A phenylalanine on a strand near the target's C-terminus lies in the middle of this binding site, with a helix on one side and loops on the other. The target is a DHH family phosphoesterase from Lactobacillales, possibly just one domain of it, and the binder is a nanobody. Nothing is measured in the lab: structures and outcomes are all computed.

Target sequence: MTIYSTIIEKIREYDTIIIHRHQRPDPDAVGSQVGLQKLLQKNFPEKTIKVTGFNEPNLAWMAEMDQVSDQDYQGALVIVTDTANTARVDDDRYTQGDFLIKID

Starting nanobody: QVQLQESGGGLVQAGGSLRLSCKASGITLSYYQVTWYRQAPGKERELVALINSKGKTRTVDSVKGRFTISRDNVQNTVYLEMNNLKPEDTAVYYCNALLVPLLREYWGQGTQVTVSS

Co-folded model of the target and the binder:
Amino acid sequence: MTIYSTIIEKIREYDTIIIHRHQRPDPDAVGSQVGLQKLLQKNFPEKTIKVTGFNEPNLAWMAEMDQVSDQDYQGALVIVTDTANTARVDDDRYTQGDFLIKID
Amino acid sequence: QVQLQESGGGLVQAGGSLRLSCKASGITLSYYQVTWYRQAPGKERELVALINSKGKTRTVDSVKGRFTISRDNVQNTVYLEMNNLKPEDTAVYYCNALLVPLLREYWGQGTQVTVSS
Repeated sequence: MTIYSTIIEKIREYDTIIIHRHQRPDPDAVGSQVGLQKLLQKNFPEKTIKVTGFNEPNLAWMAEMDQVSDQDYQGALVIVTDTANTARVDDDRYTQGDFLIKID
Repeated sequence: QVQLQESGGGLVQAGGSLRLSCKASGITLSYYQVTWYRQAPGKERELVALINSKGKTRTVDSVKGRFTISRDNVQNTVYLEMNNLKPEDTAVYYCNALLVPLLREYWGQGTQVTVSS
């Protein structure tokens, strides 16, 4: 099927999912991050799906990141989008979840 | 250099059992999140089971109760114990090791599992 089928099976086991992207994103990177958030929220309205990262002033027109607490990472699945990018992952807390999945 | 070698695949009758091994050289596997994936012909690769560096494990619903992932730090090896195998479990099984802080990952070459009815 698709990469989303694989994600959906994994996501069923988590109440909280936190989506990261790389630092200094372009509009496509923010769009992919937020697009995935909206898709997962539509499919799993009972789950907490948050996006994190620095709010770039020049991209605020398209989205603002969520407030994500350190406690949100306990028991969470972390997703990192746009992993072909070699820049550092935005928000260092991506290491604090239970598992991490990379999505291109 | 770094290698992940999967082994333990083969042909087995439905209802049977196999244990796959992912043995690492060049890295200390206990620092990694290790994931078993599988890919059947004509299908996308899918996650099967994960073990994180703290020893916490997860399996997907389709294999829950039948497959168990575990780690042996002395042997530098991660296992996938597969019980009550079904024809739909037929696939090439791949081991992936991910060093989460650096997003550095390694893949094995895969081992074929074939479950006949």

Numbering runs sequentially along each chain, without an antibody scheme, making that phenylalanine F99. All replacements are in the binder. Each mutant is built on and compared with the template, the best design so far.

## Mutant 1: R58M + L102S

In CDR2, R58 forms a salt bridge with target E13 and rests on F99. L102, in CDR3, has no steady contact. Flag on R58M + L102S: predicted affinity gain. This becomes the template.

M58 lies against target E13, Y14 and F99, while S102 stays free. A flexible nonpolar chain may suit this aromatic patch, though either replacement could be responsible.

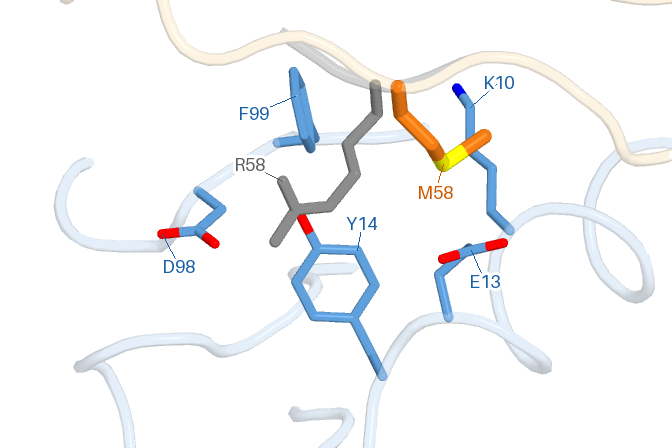
R58M, with the old side chain gray, the new one orange, and target residues including E13, Y14 and F99 blue. In every panel, a dashed line is a polar contact in that particular model; the text follows the consensus of the predictions, so the two can differ.

## Mutant 2: K56R + L103V

K56, in CDR2, lies against target D98 and F99 and pairs with the D98 charge. L103, in CDR3, touches target T83, L100 and K102, and hydrogen-bonds to K102 through its backbone. For the K56R + L103V variant, predicted binding deteriorates sharply.

No reliable pose emerges. Valine may be too short for this spot, or arginine may fit D98 poorly.

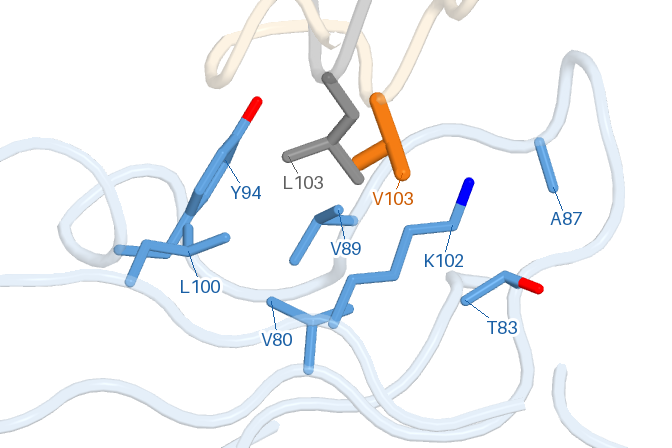
L103V among target V89, Y94, L100 and K102.

## Mutant 3: M58L + L103F

M58 covers target E13, Y14 and F99, and L103 sits against target T83, L100 and K102. Bearing these replacements, the binder is predicted to bind less strongly.

The pose shifts, with L58 meeting target I7, K10, F99 and I101, and F103 reaching target V80, V89 and Y94. The backbone of T57 bonds to target K10, but N52 and K56 lose their hydrogen bond and packing at target D98, and E44 leaves target T2. The losses may outweigh the new packing.

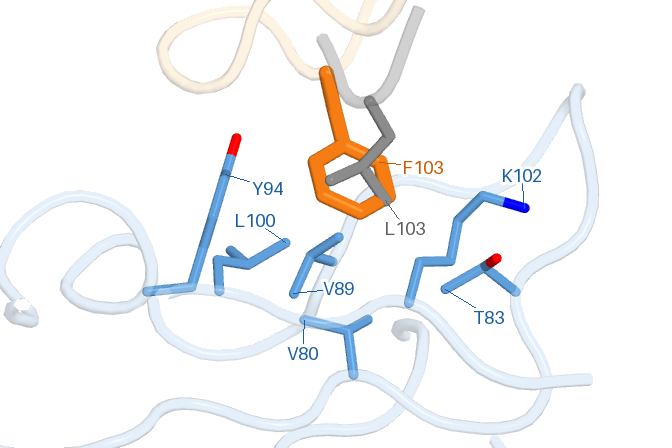
L103F with target V80, V89, Y94 and L100.

## Mutant 4: I51L + N52Q

In CDR2, I51 only grazes target F99, while N52 rests on that ring and hydrogen-bonds to the target backbone at D98. Predicted affinity following I51L + N52Q falls far below the template's.

The complex cannot be placed with confidence. Glutamine keeps the amide but adds a carbon, possibly too much so close to the target backbone.

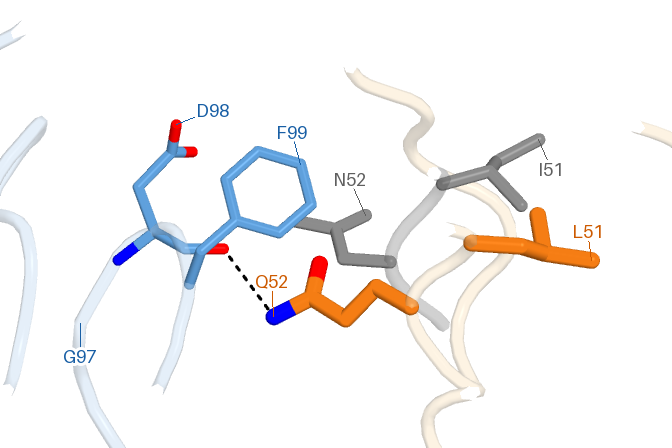
I51L + N52Q beside target G97, D98 and F99.

## Mutant 5: N52K + L103Q

N52 holds target D98 and F99, and L103 contacts target T83, L100 and K102. Flag on N52K + L103Q: large predicted affinity loss.

There is no dependable pose. Lysine may not fit where the short amide does, and glutamine brings a polar group to a largely nonpolar surface.

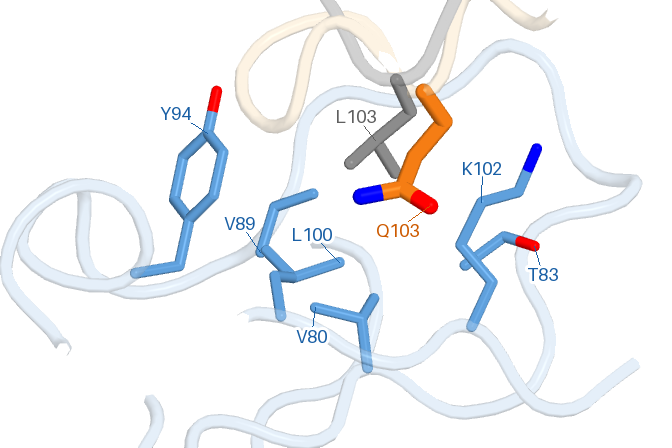
L103Q laid onto the template's pose, near target V89, Y94, L100 and K102.

## Mutant 6: T57D + L103F

T57, in CDR2, brushes target F99, and L103 lies against target T83, L100 and K102. For this variant, modelled binding deteriorates greatly.

D57 remains marginal. F103 adds target V80, V89 and Y94, and binder L98 picks up target K102. These contacts do not explain the drop.

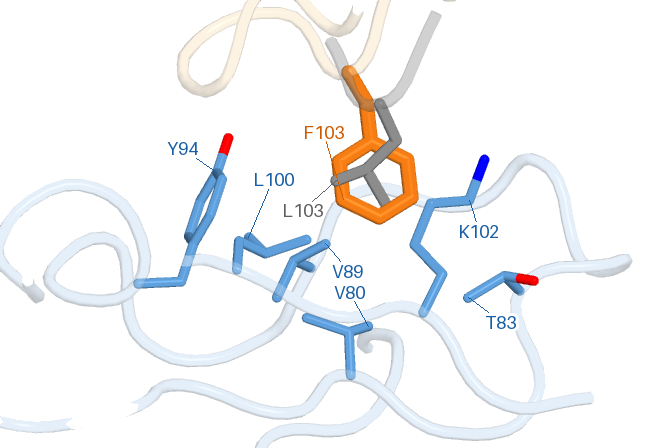
L103F amid target V80, T83, V89, Y94, L100 and K102.

## Mutant 7: N52G + T59G

N52 engages target D98 and F99, while T59 hardly reaches target E13. Bearing both glycines, the binder is expected to bind much less strongly.

G52 loses the hydrogen bond and most of the ring contact, and G59 stays peripheral. The missing asparagine is a likely cause, though the glycines may also loosen CDR2.

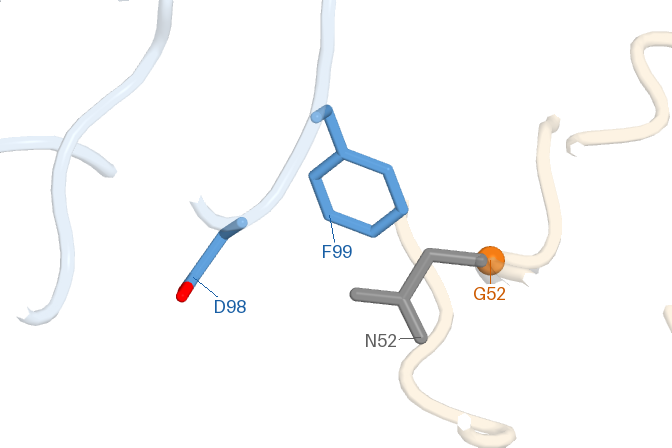
N52G next to target D98 and F99.

## Mutant 8: T57F + T59K

These threonines only skim the target, T57 at F99 and T59 at E13. Computed affinity following T57F + T59K decreases relative to the template.

Neither new side chain engages further, and K59 forms no salt bridge with target E13. Binder L98 gains target L100 while E44 loses target T2, which leaves the cause unclear.

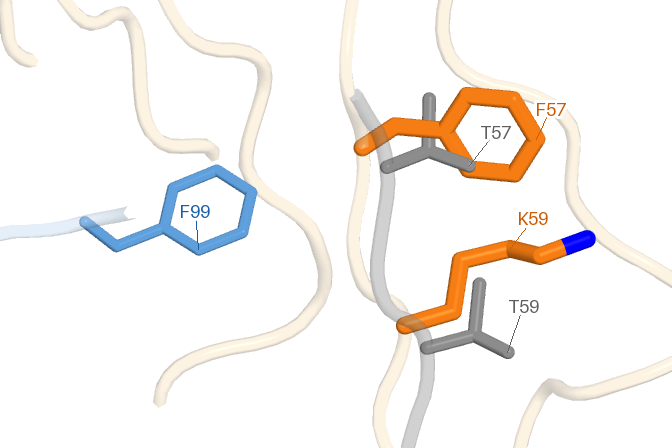
T57F + T59K with target F99.

## Mutant 9: N52S + L103R

N52 bonds to the target backbone at D98, and L103 nestles against target T83, L100 and K102. Flag on N52S + L103R: steep predicted affinity loss.

The prediction settles on no pose. Serine may be too short to stand in for asparagine, and arginine puts a positive charge near target K102.

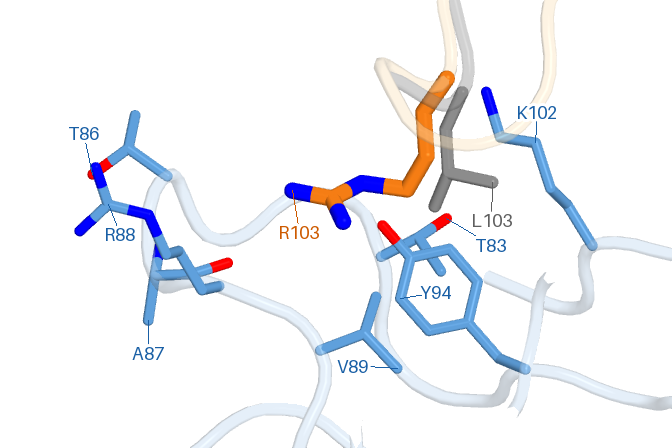
L103R laid onto the template's pose, by target T83, V89, Y94 and K102.

## Mutant 10: Q33M + N52S

Q33, in CDR1, and N52 both touch target F99, and they hydrogen-bond to the target backbone at L100 and D98 respectively. For the Q33M + N52S variant, predicted binding is far weaker.

No trustworthy pose results. Methionine cannot reproduce the glutamine's hydrogen bond, so the binder may lose its grip on both sides of F99.

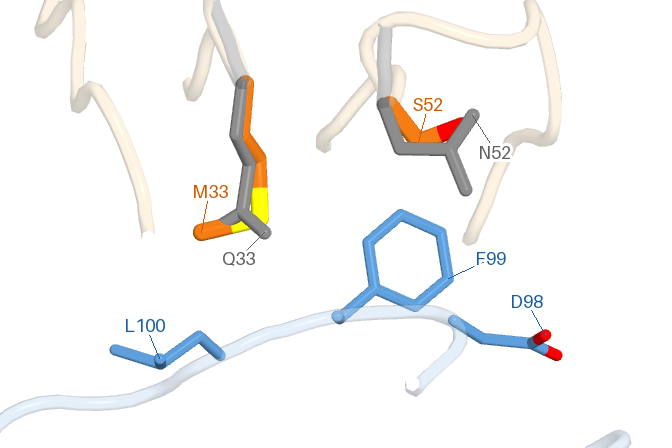
Q33M + N52S laid onto the template's pose, along target D98, F99 and L100.

## Mutant 11: T57F + P101E

T57 has only a glancing contact with target F99. P101, in CDR3, rests on target T95 and makes a backbone hydrogen bond with target Y94. Bearing these replacements, the binder is predicted to bind more strongly, and both enter the template.

F57 and E101 keep the same contacts, so the gain has no visible cause. T57F also appears in the weaker mutant 8, which hints that its partner matters.

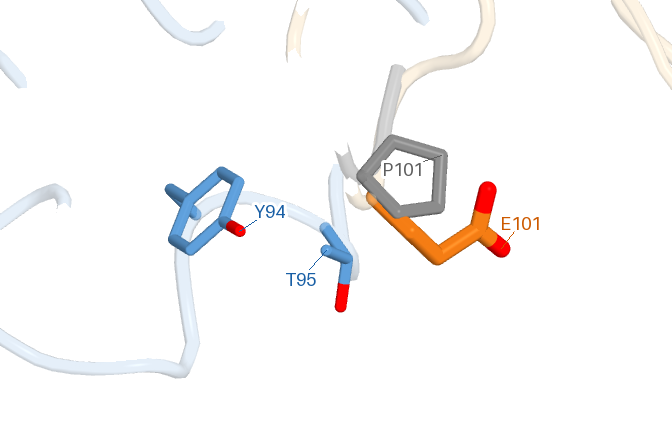
P101E beside target Y94 and T95.

## Mutant 12: S102K + L103M

S102 grazes target Y94, and L103 now contacts target V89, L100 and K102, keeping its backbone bond to K102. Expected affinity following S102K + L103M decreases against the template.

Binder K102 stays at the margin. M103 adds target V80 and Y94 but lacks the backbone bond, and M58 loses target E13. Those losses may contribute.

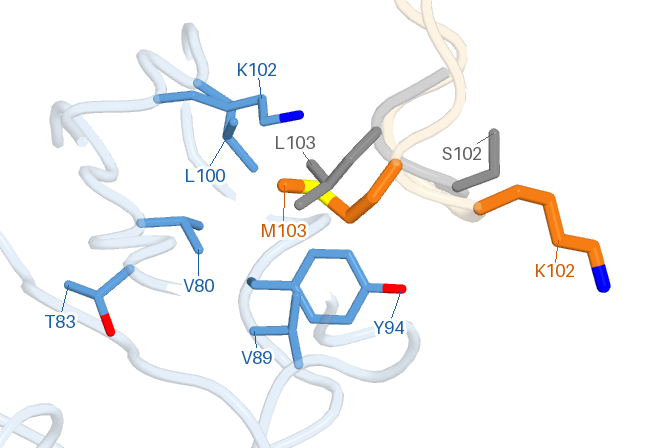
S102K + L103M with target V80, V89, Y94 and K102.

## Mutant 13: M58L + L103M

M58 lies on target K10, E13 and F99, and L103 on target V89, L100 and K102. Flag on M58L + L103M: predicted affinity loss.

The pose moves. L58 reaches target I7 and I101, while M103 trades target L100 for Y94. Binder F57, V60 and V100 gain contacts with target K10, T6 and Y94 respectively. Q33 leaves target F99, N52 loses its bond to target D98, and D61 its salt bridge with target R12. Both M58L mutants fall short, but each also changes L103.

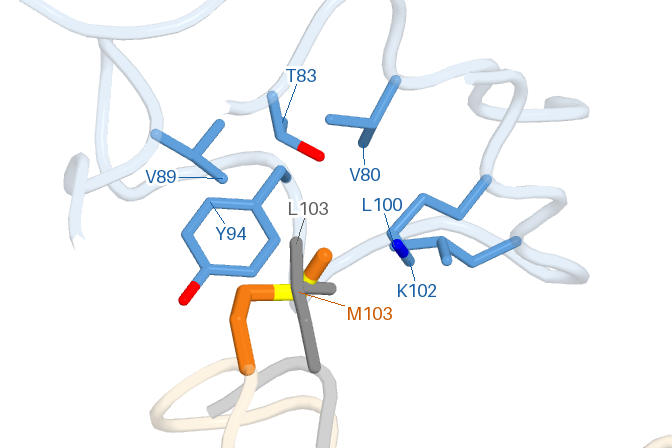
L103M near target V89, Y94, L100 and K102.

## Mutant 14: L50I + K54D + L103W

In CDR2, L50 touches target K10 and F99, and K54 has no lasting contact. L103 sits against target V89, L100 and K102. For this variant, predicted binding improves, and it becomes the template.

W103 spans target V80, V89, Y94, L100 and K102, I50 meets target F99 and I101, and D54 stays free. The pose shifts: M58 leaves target E13 for I7 and I101, and the F57 backbone bonds to target K10. Q33 comes off target F99, and N52 loses its bond to target D98.

The broad indole may fill the nonpolar patch well. However, phenylalanine and methionine reach the same residues in weaker mutants, and no replacement here is tested alone.

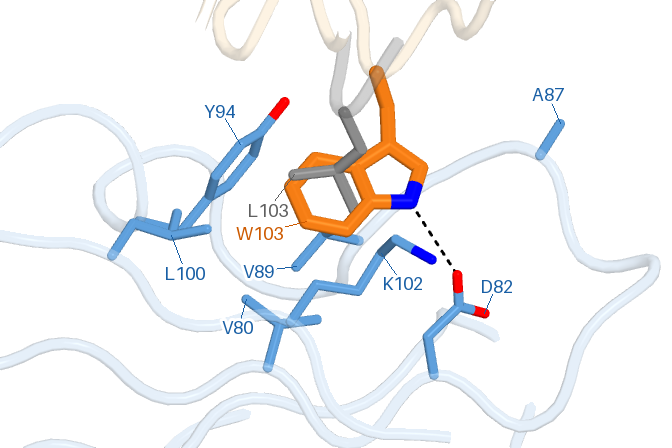
L103W among target V80, V89, Y94, L100 and K102.

## Mutant 15: T28I + N52S

T28, in CDR1, has no steady contact, and N52 now only rests on target F99. Bearing T28I + N52S, the binder is predicted to bind far less strongly.

No convincing pose is found. With T28 off the interface, N52S is the likelier cause. The template already lacks the bond to target D98, so asparagine may matter for its fit or for shaping CDR2.

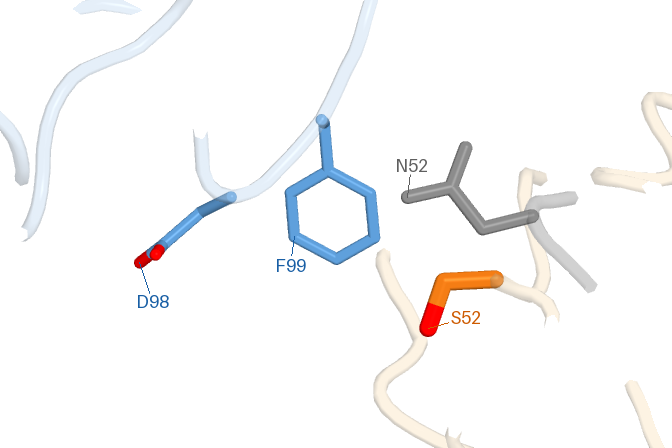
N52S by target D98 and F99.

## Mutant 16: N52F + K56R

N52 and K56 both touch target F99, and K56 also forms its salt bridge with target D98. Modelled affinity following N52F + K56R drops far below the template's.

The binder finds no reliable placement. An aromatic ring may crowd position 52, although K56R is also present in the much weaker mutant 2.

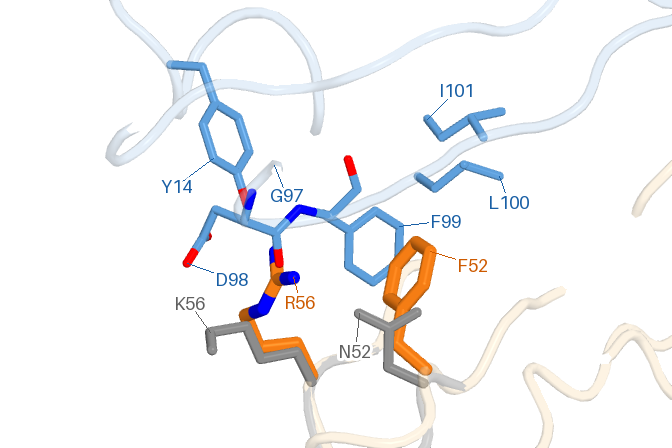
N52F + K56R laid onto the template's pose, around target Y14, D98 and F99.

## What the predictions favor

The best design overall is mutant 14, carrying L50I + K54D + T57F + R58M + P101E + L102S + L103W. Its modelled interface is confident, and its predicted binding is far better than the starting design's.

Final nanobody: QVQLQESGGGLVQAGGSLRLSCKASGITLSYYQVTWYRQAPGKERELVAIINSDGKFMTVDSVKGRFTISRDNVQNTVYLEMNNLKPEDTAVYYCNALLVESWREYWGQGTQVTVSS

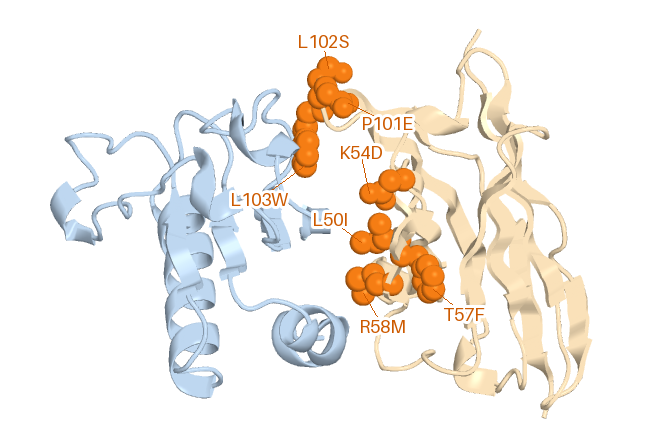
The final complex, with the target pale blue, the binder pale orange and side chains that differ from the start as orange spheres.

Around target F99 and I101, the predictions favor nonpolar packing from binder I50 and M58, with asparagine kept at 52. Lysine at 56 pairs with target D98, and glutamine at 33 bonds to the target backbone at L100.

On the other side, they favor a large nonpolar side chain at binder 103, tryptophan in the best combination, against target V80, V89, Y94, L100 and K102. Binder E105 supplies an opposite charge for target K102. Backbone hydrogen bonds tie binder 100 and 101 to target Y94, and binder 57 and 61 to the target helix at K10 and T6.

The predictions argue most strongly against replacing N52, as every mutant that does so fares far worse. They also disfavor valine, glutamine or arginine at 103, K56R, M58L and Q33M, although each is seen only alongside another replacement. Extra contacts alone do not ensure better predicted binding.